Designing a minibinder against a Mesorhizobium DUF2591 protein

The target is a DUF2591 domain-containing protein from an unclassified Mesorhizobium.

Target sequence: MKTALEIVEGMIELFDSPEKWVRDDFAYNAKGYTVTPTSPTAICWCLQGAADRIAGELIFSDDDFATERWDLRQEIKDAFEAELKPQGYVGMVHFNDDENVRFEDIVRVCERVVERLREKAA

Starting binder sequence: MKTAQEIFDEAVEAIEKIIEEVAKKDPELAKKLIAAKIREYRKELKKTKDVEMYAKFDELQAAAHKLYQELKASN

Every structure and binding effect described here is a computational prediction, not a measurement.

Trial 1 makes the binder replacement p.Ala35Pro, which is expected to hurt binding. In helix 2, Ala35 only grazes target Asp62, Asp63 and Phe65, whereas proline rests against the latter two. Proline lacks the backbone NH that a helix uses for hydrogen bonding, so strain may outweigh the closer fit. The starting design remains the incumbent, the best so far and the basis for the next trial.

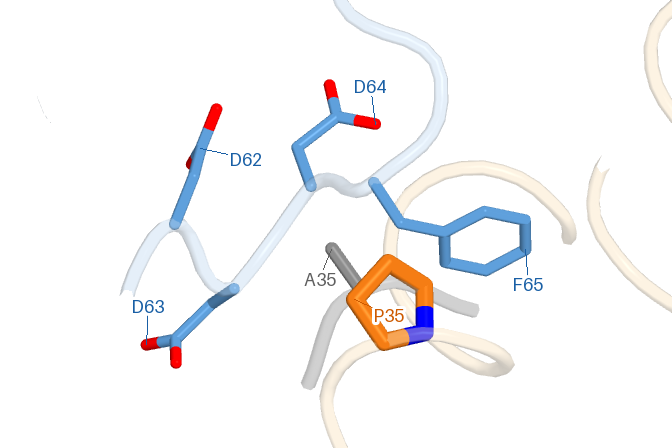
p.Ala35Pro near target Asp62, Asp63, Asp64 and Phe65, with the old side chain gray, the new one orange and target residues blue. Here and below, any dashes link polar atoms that lie close in one sampled model; a bond that most other predictions lack is treated as absent in the text.

In trial 2, p.Tyr54Gln is expected to hurt badly. Binder Tyr54, in helix 3, lies against target Val93, and with glutamine there the complex cannot be modelled with confidence. A flexible polar amide is probably a poor substitute for a broad ring over this nonpolar spot.

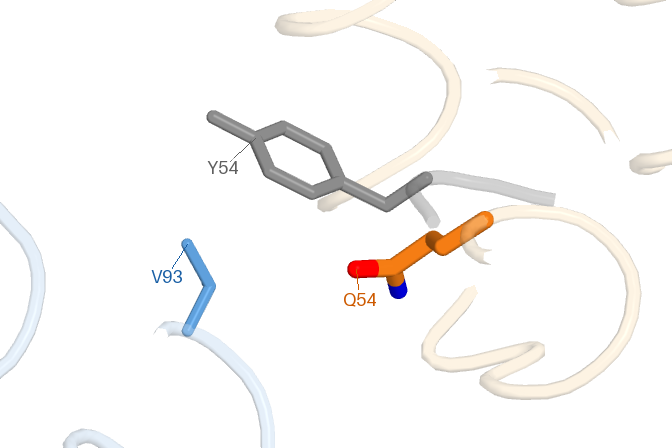
p.Tyr54Gln beside target Val93.

Trial 3 tries p.Leu71Phe, and it is expected to help. Neither side chain at this helix 3 position keeps up a contact with the target, and binder Lys46 loses its salt bridge to target Asp97, so the contacts do not explain the gain. The Phe71 design becomes the incumbent.

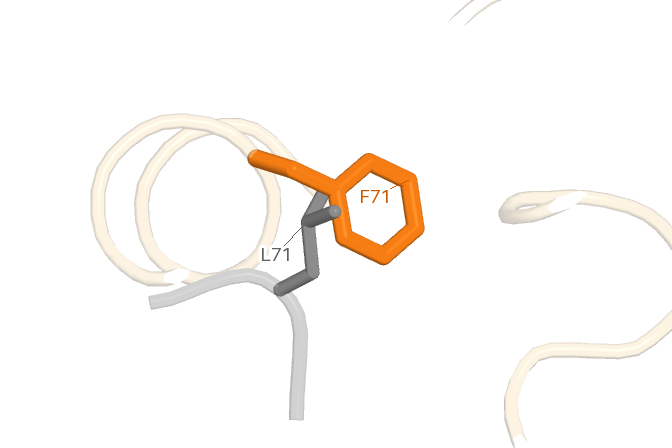
p.Leu71Phe, with the old binder overlaid on the new pose and no target residue near enough to draw.

The replacement in trial 4, p.Ala64Trp, is expected to hurt considerably. Binder Ala64 in helix 3 touches target Phe65, but tryptophan finds no lasting contact. The binder shifts, separating its Tyr54 from target His94 and its Phe57 from target Val93. A space that suits a methyl group apparently cannot take an indole.

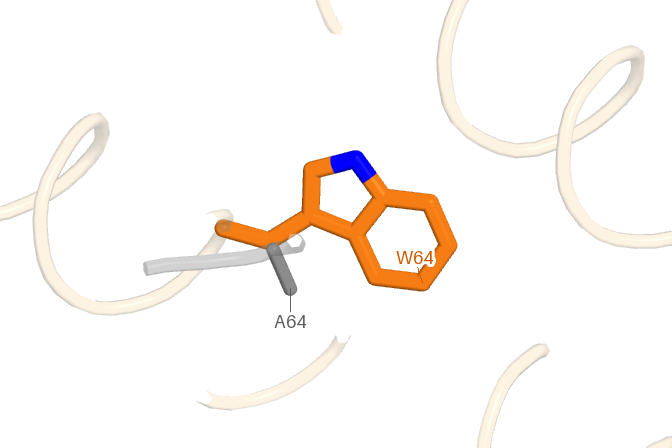
p.Ala64Trp, with the old binder overlaid on the new pose and no target residue within drawing range.

Trial 5, p.Lys31Met, is also expected to hurt a great deal. Both side chains reach target Phe65 from helix 2, but with methionine the binder moves, its Gln61 gaining a hydrogen bond to target Asp63 and its Phe57 leaving target Val93. Lysine's charge may help orient the binder near this acidic stretch, although no salt bridge confirms that.

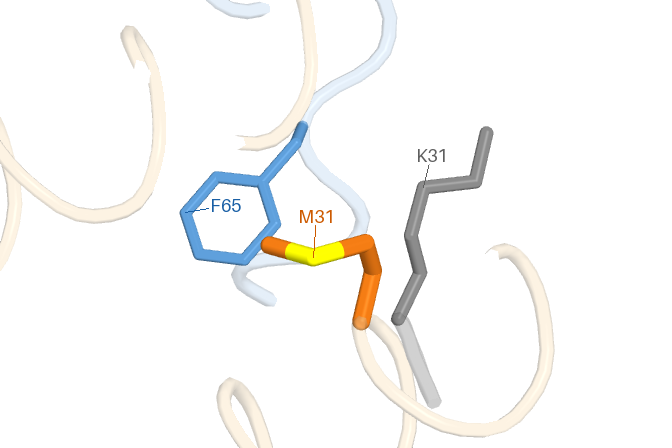
p.Lys31Met at target Phe65, with the old binder superimposed on the new pose.

Trial 6 combines p.Lys31Glu, p.Tyr54Gln and p.Ala55Leu, which together are expected to hurt severely. Binder Glu31 keeps target Phe65 and adds Ala66, while binder Leu55 sits against target Val90, which alanine only skimmed. Binder Gln54, however, scarcely reaches target Val90, Val93 and His94, all covered by the incumbent's tyrosine. The pose changes, and new salt bridges to target Asp25 and Asp63 do not rescue it. Gln54 is a likely contributor given trial 2, but the blame cannot be apportioned.

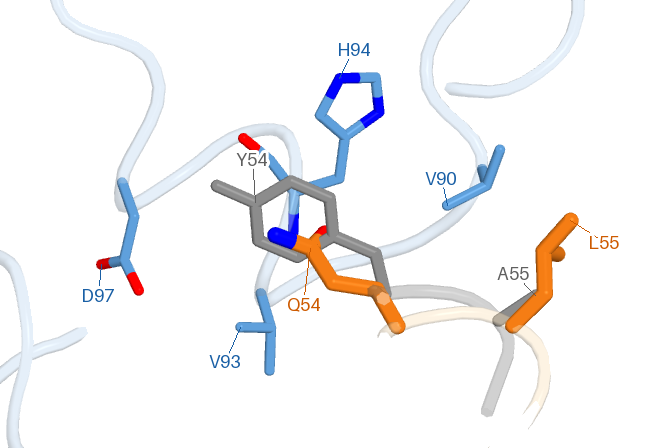
p.Tyr54Gln and p.Ala55Leu with target Val90, Val93, His94 and Asp97.

In trial 7, p.Ile38Leu is expected to make little difference. Binder Ile38 in helix 2 touches target Phe65, while leucine has no consistent partner. That particular contact seems dispensable, at least when a similar hydrophobic residue fills the position. The incumbent keeps Ile38.

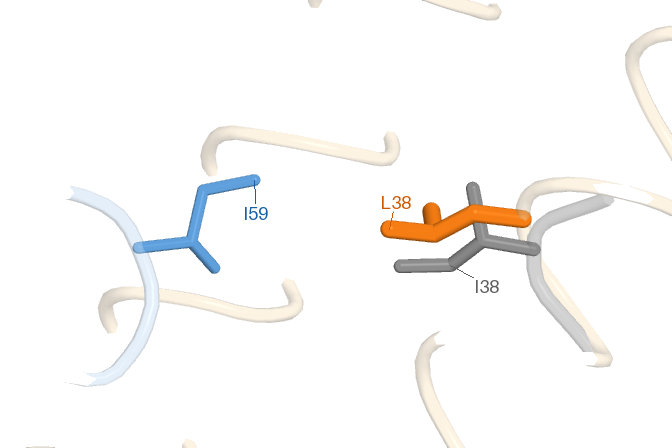
p.Ile38Leu near target Ile59, with the old binder superimposed on the new pose.

Trial 8 introduces p.Ala64Gln, expected to hurt greatly. Alanine's contact with target Phe65 gives way to a complex with no reliable arrangement, leaving no new contacts to interpret. As with tryptophan, the side chain may simply be too large.

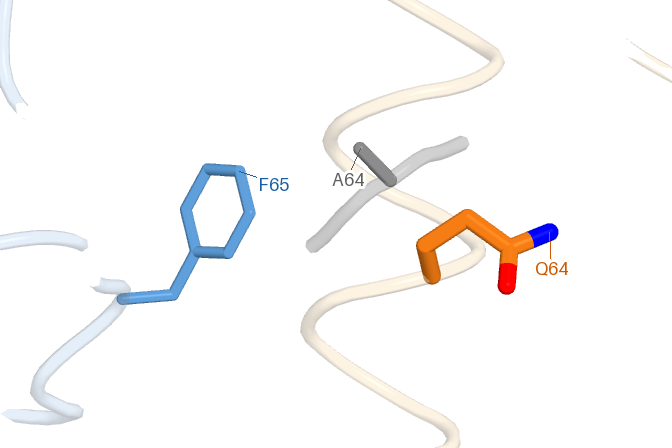
p.Ala64Gln next to target Phe65.

With p.His65Ala, trial 9 is expected to hurt. Binder His65 in helix 3 hydrogen-bonds to the backbone of target Phe65 and leans on target Trp70. Alanine still touches the tryptophan but has no side-chain group to make that bond, which plausibly accounts for the loss despite a new salt bridge from binder Arg39 to target Asp63.

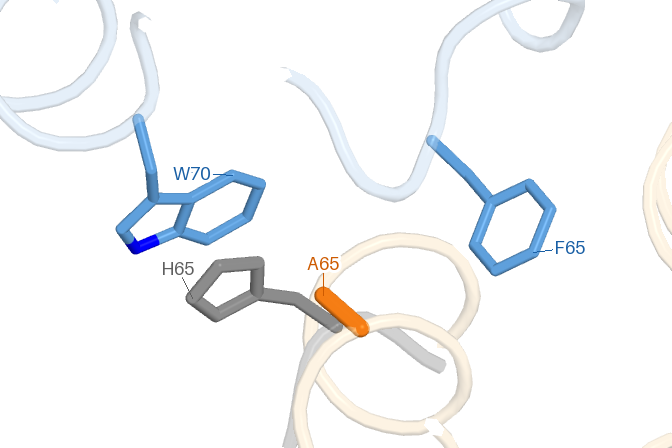
p.His65Ala with target Phe65 and Trp70.

Trial 10 makes p.Tyr54Lys, p.Asp58Lys and p.Gln61Tyr at once, and the set is expected to hurt heavily. No dependable pose emerges. The replacements remove the ring covering target Val90, Val93 and His94, reverse a charge that paired with target Arg73 and Lys77, and add bulk where glutamine made only glancing contact. Any of these could contribute.

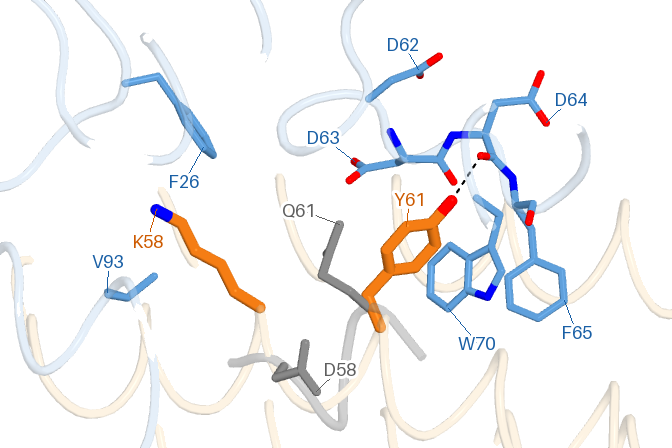
p.Gln61Tyr and p.Asp58Lys among target Phe26, Asp62, Asp63, Asp64, Phe65, Trp70 and Val93.

In trial 11, p.Gln61Lys is expected to help greatly. Binder Gln61 in helix 3 merely brushes its target neighbours, including Phe60 and Asp64. Lysine hydrogen-bonds to the backbone of target Phe60, lies along target Asp64 and forms a salt bridge with it. Its long, positively tipped chain seems well matched to this acidic segment. Binder Lys49 also gains a salt bridge to target Asp24. Lys61 joins Phe71 in the incumbent.

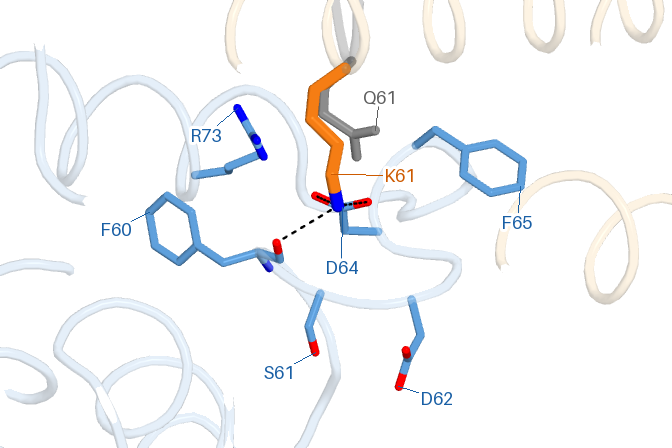
p.Gln61Lys among target Phe60, Ser61, Asp62, Asp64, Phe65 and Arg73.

Trial 12 combines p.Glu44Lys, p.Ala55Lys and p.Glu70Asp, which together are expected to help. Binder positions 44 and 70 have no persistent target contact before or after, while Lys55 in helix 3 settles against target Val90, which alanine hardly reached. Binder Arg42 trades its salt bridge with target Asp97 for ones with Asp25 and Asp62, and binder Arg39 lets go of target Asp25. Added packing or a more positive binder could be responsible, but no replacement is isolated. All three enter the incumbent.

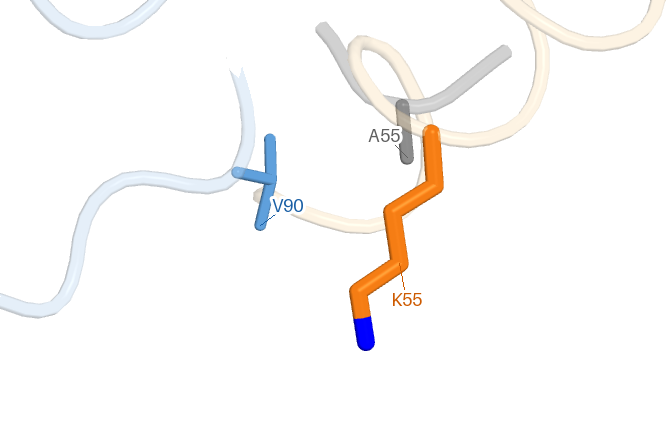
p.Ala55Lys beside target Val90.

Trial 13 tests p.Tyr54His, which is expected to hurt. Histidine retains tyrosine's contacts with target Val90, Val93 and His94, but binder Lys55 comes off target Val90 and binder Ala64 off target Phe65. The smaller, more polar ring may seat helix 3 less well.

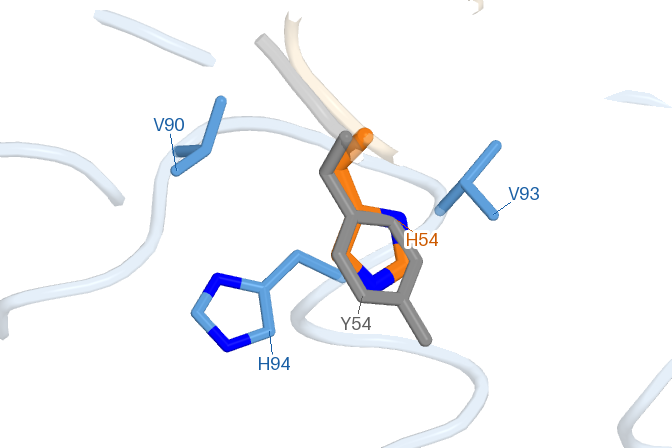
p.Tyr54His with target Val90, Val93 and His94.

The replacement p.Ala64Gly, in trial 14, is expected to hurt substantially. Without alanine's methyl group, this position is left with only a faint contact to target Phe65. Glycine also tends to destabilize helices, so both packing and rigidity may suffer.

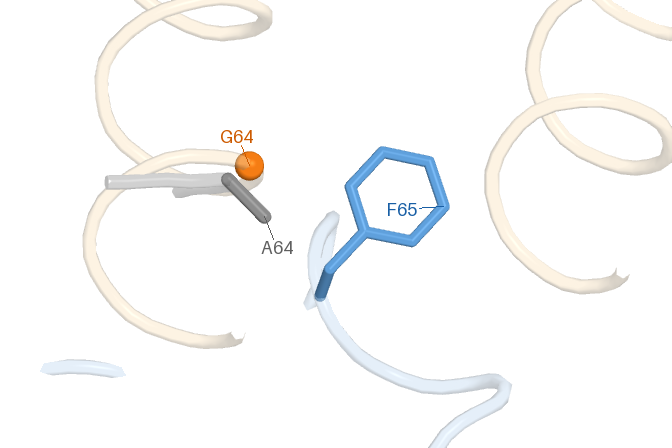
p.Ala64Gly next to target Phe65.

In trial 15, p.His65Val is expected to hurt sharply. Valine preserves histidine's packing against target Phe65 and Trp70 but loses the backbone hydrogen bond. Alanine lost it too, which suggests that nonpolar contact alone is insufficient here. Valine's branching close to the backbone, awkward in a helix, may add to the cost.

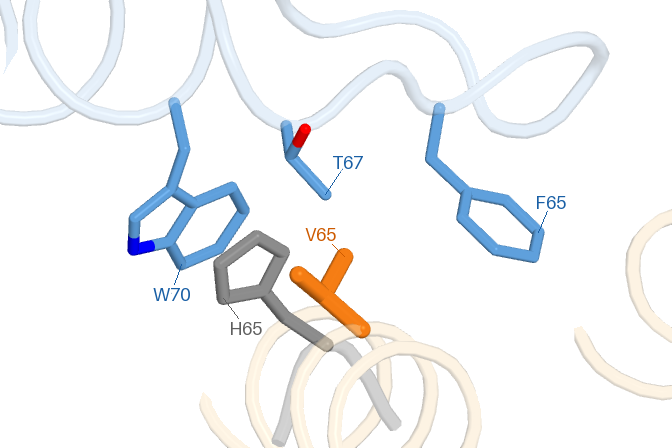
p.His65Val with target Phe65, Thr67 and Trp70.

Trial 16, p.Lys55Leu, is expected to hurt. Leucine touches target Val90 as lysine does, yet binder Arg42 loses target Phe26 and binder Lys46 loses target Asp24. Lysine thus appears to offer something beyond local packing, perhaps a favorable charge against an acidic target.

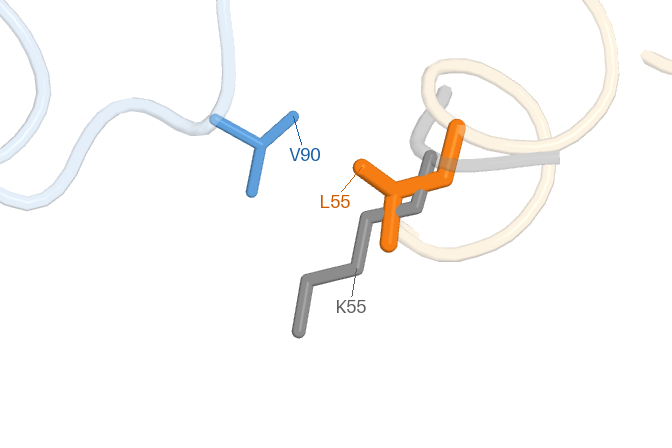
p.Lys55Leu beside target Val90.

For trial 17 the replacement is p.Ala64Glu, expected to hurt badly. Glutamate maintains the contact with target Phe65, but binder Ile38 loses that ring, and binder Arg39 switches its salt bridge from target Asp62 to Asp63. Extra bulk and a negative charge near target Asp64 are plausible causes.

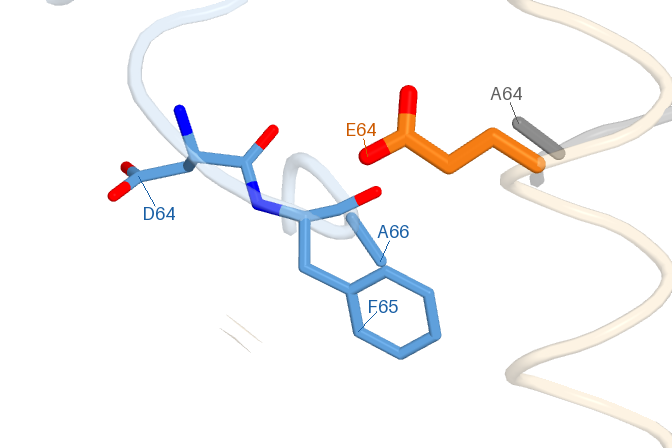
p.Ala64Glu with target Asp64, Phe65 and Ala66.

Trial 18 makes p.Tyr68Asp, and this is expected to hurt. Both residues meet target Phe65 and Ala66 from helix 3, but a short carboxylate probably covers these nonpolar groups less well than a ring does. New contacts from binder Lys31 to target Ala66 and binder Lys46 to target Asp25 do not compensate, and the incumbent stands.

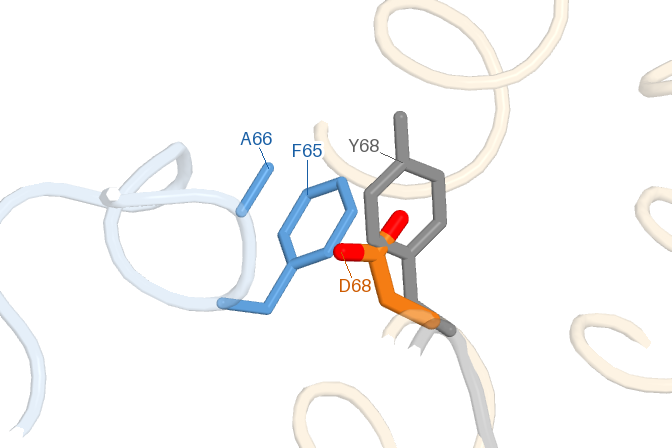
p.Tyr68Asp with target Phe65 and Ala66.

The best design overall comes from trial 12 and carries p.Glu44Lys, p.Ala55Lys, p.Gln61Lys, p.Glu70Asp and p.Leu71Phe. It is predicted to bind far better than the start, and its interface is modelled with confidence.

Final binder sequence: MKTAQEIFDEAVEAIEKIIEEVAKKDPELAKKLIAAKIREYRKKLKKTKDVEMYKKFDELKAAAHKLYQDFKASN

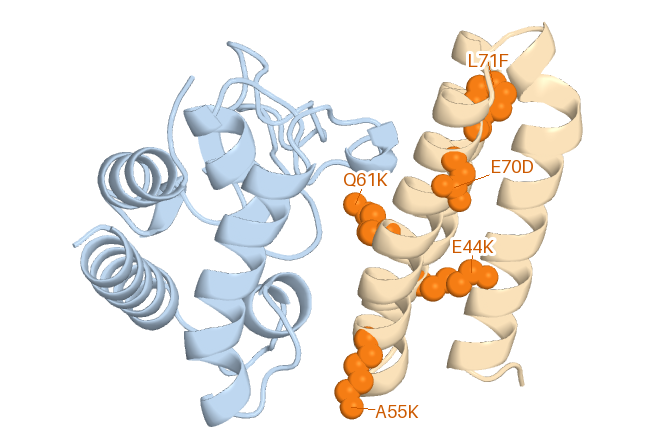
The final complex, with the target pale blue, the binder pale orange and side chains that differ from the start as orange spheres.

The predictions favor a binder that fits closely around target Phe65. That means alanine at binder position 64, histidine at 65 to bond to the target backbone, tyrosine at 68 and lysine at 31, while position 38 accepts isoleucine or leucine. At the target's Val90, Val93 and His94 patch, they favor tyrosine at binder position 54, with lysine over leucine at 55.

They also favor positive side chains facing the target's acids. The clearest case is binder Lys61 against target Asp64. Binder Arg39, Arg42 and Lys72 make further salt bridges, and binder Asp58 pairs with target Lys77, though none of these four is tested alone. The binder changes to avoid are growing or shrinking Ala64, giving up the His65 hydrogen bond, swapping Tyr54 or Tyr68 for smaller polar residues, removing the positive charge at 31 and putting proline into the helix at 35.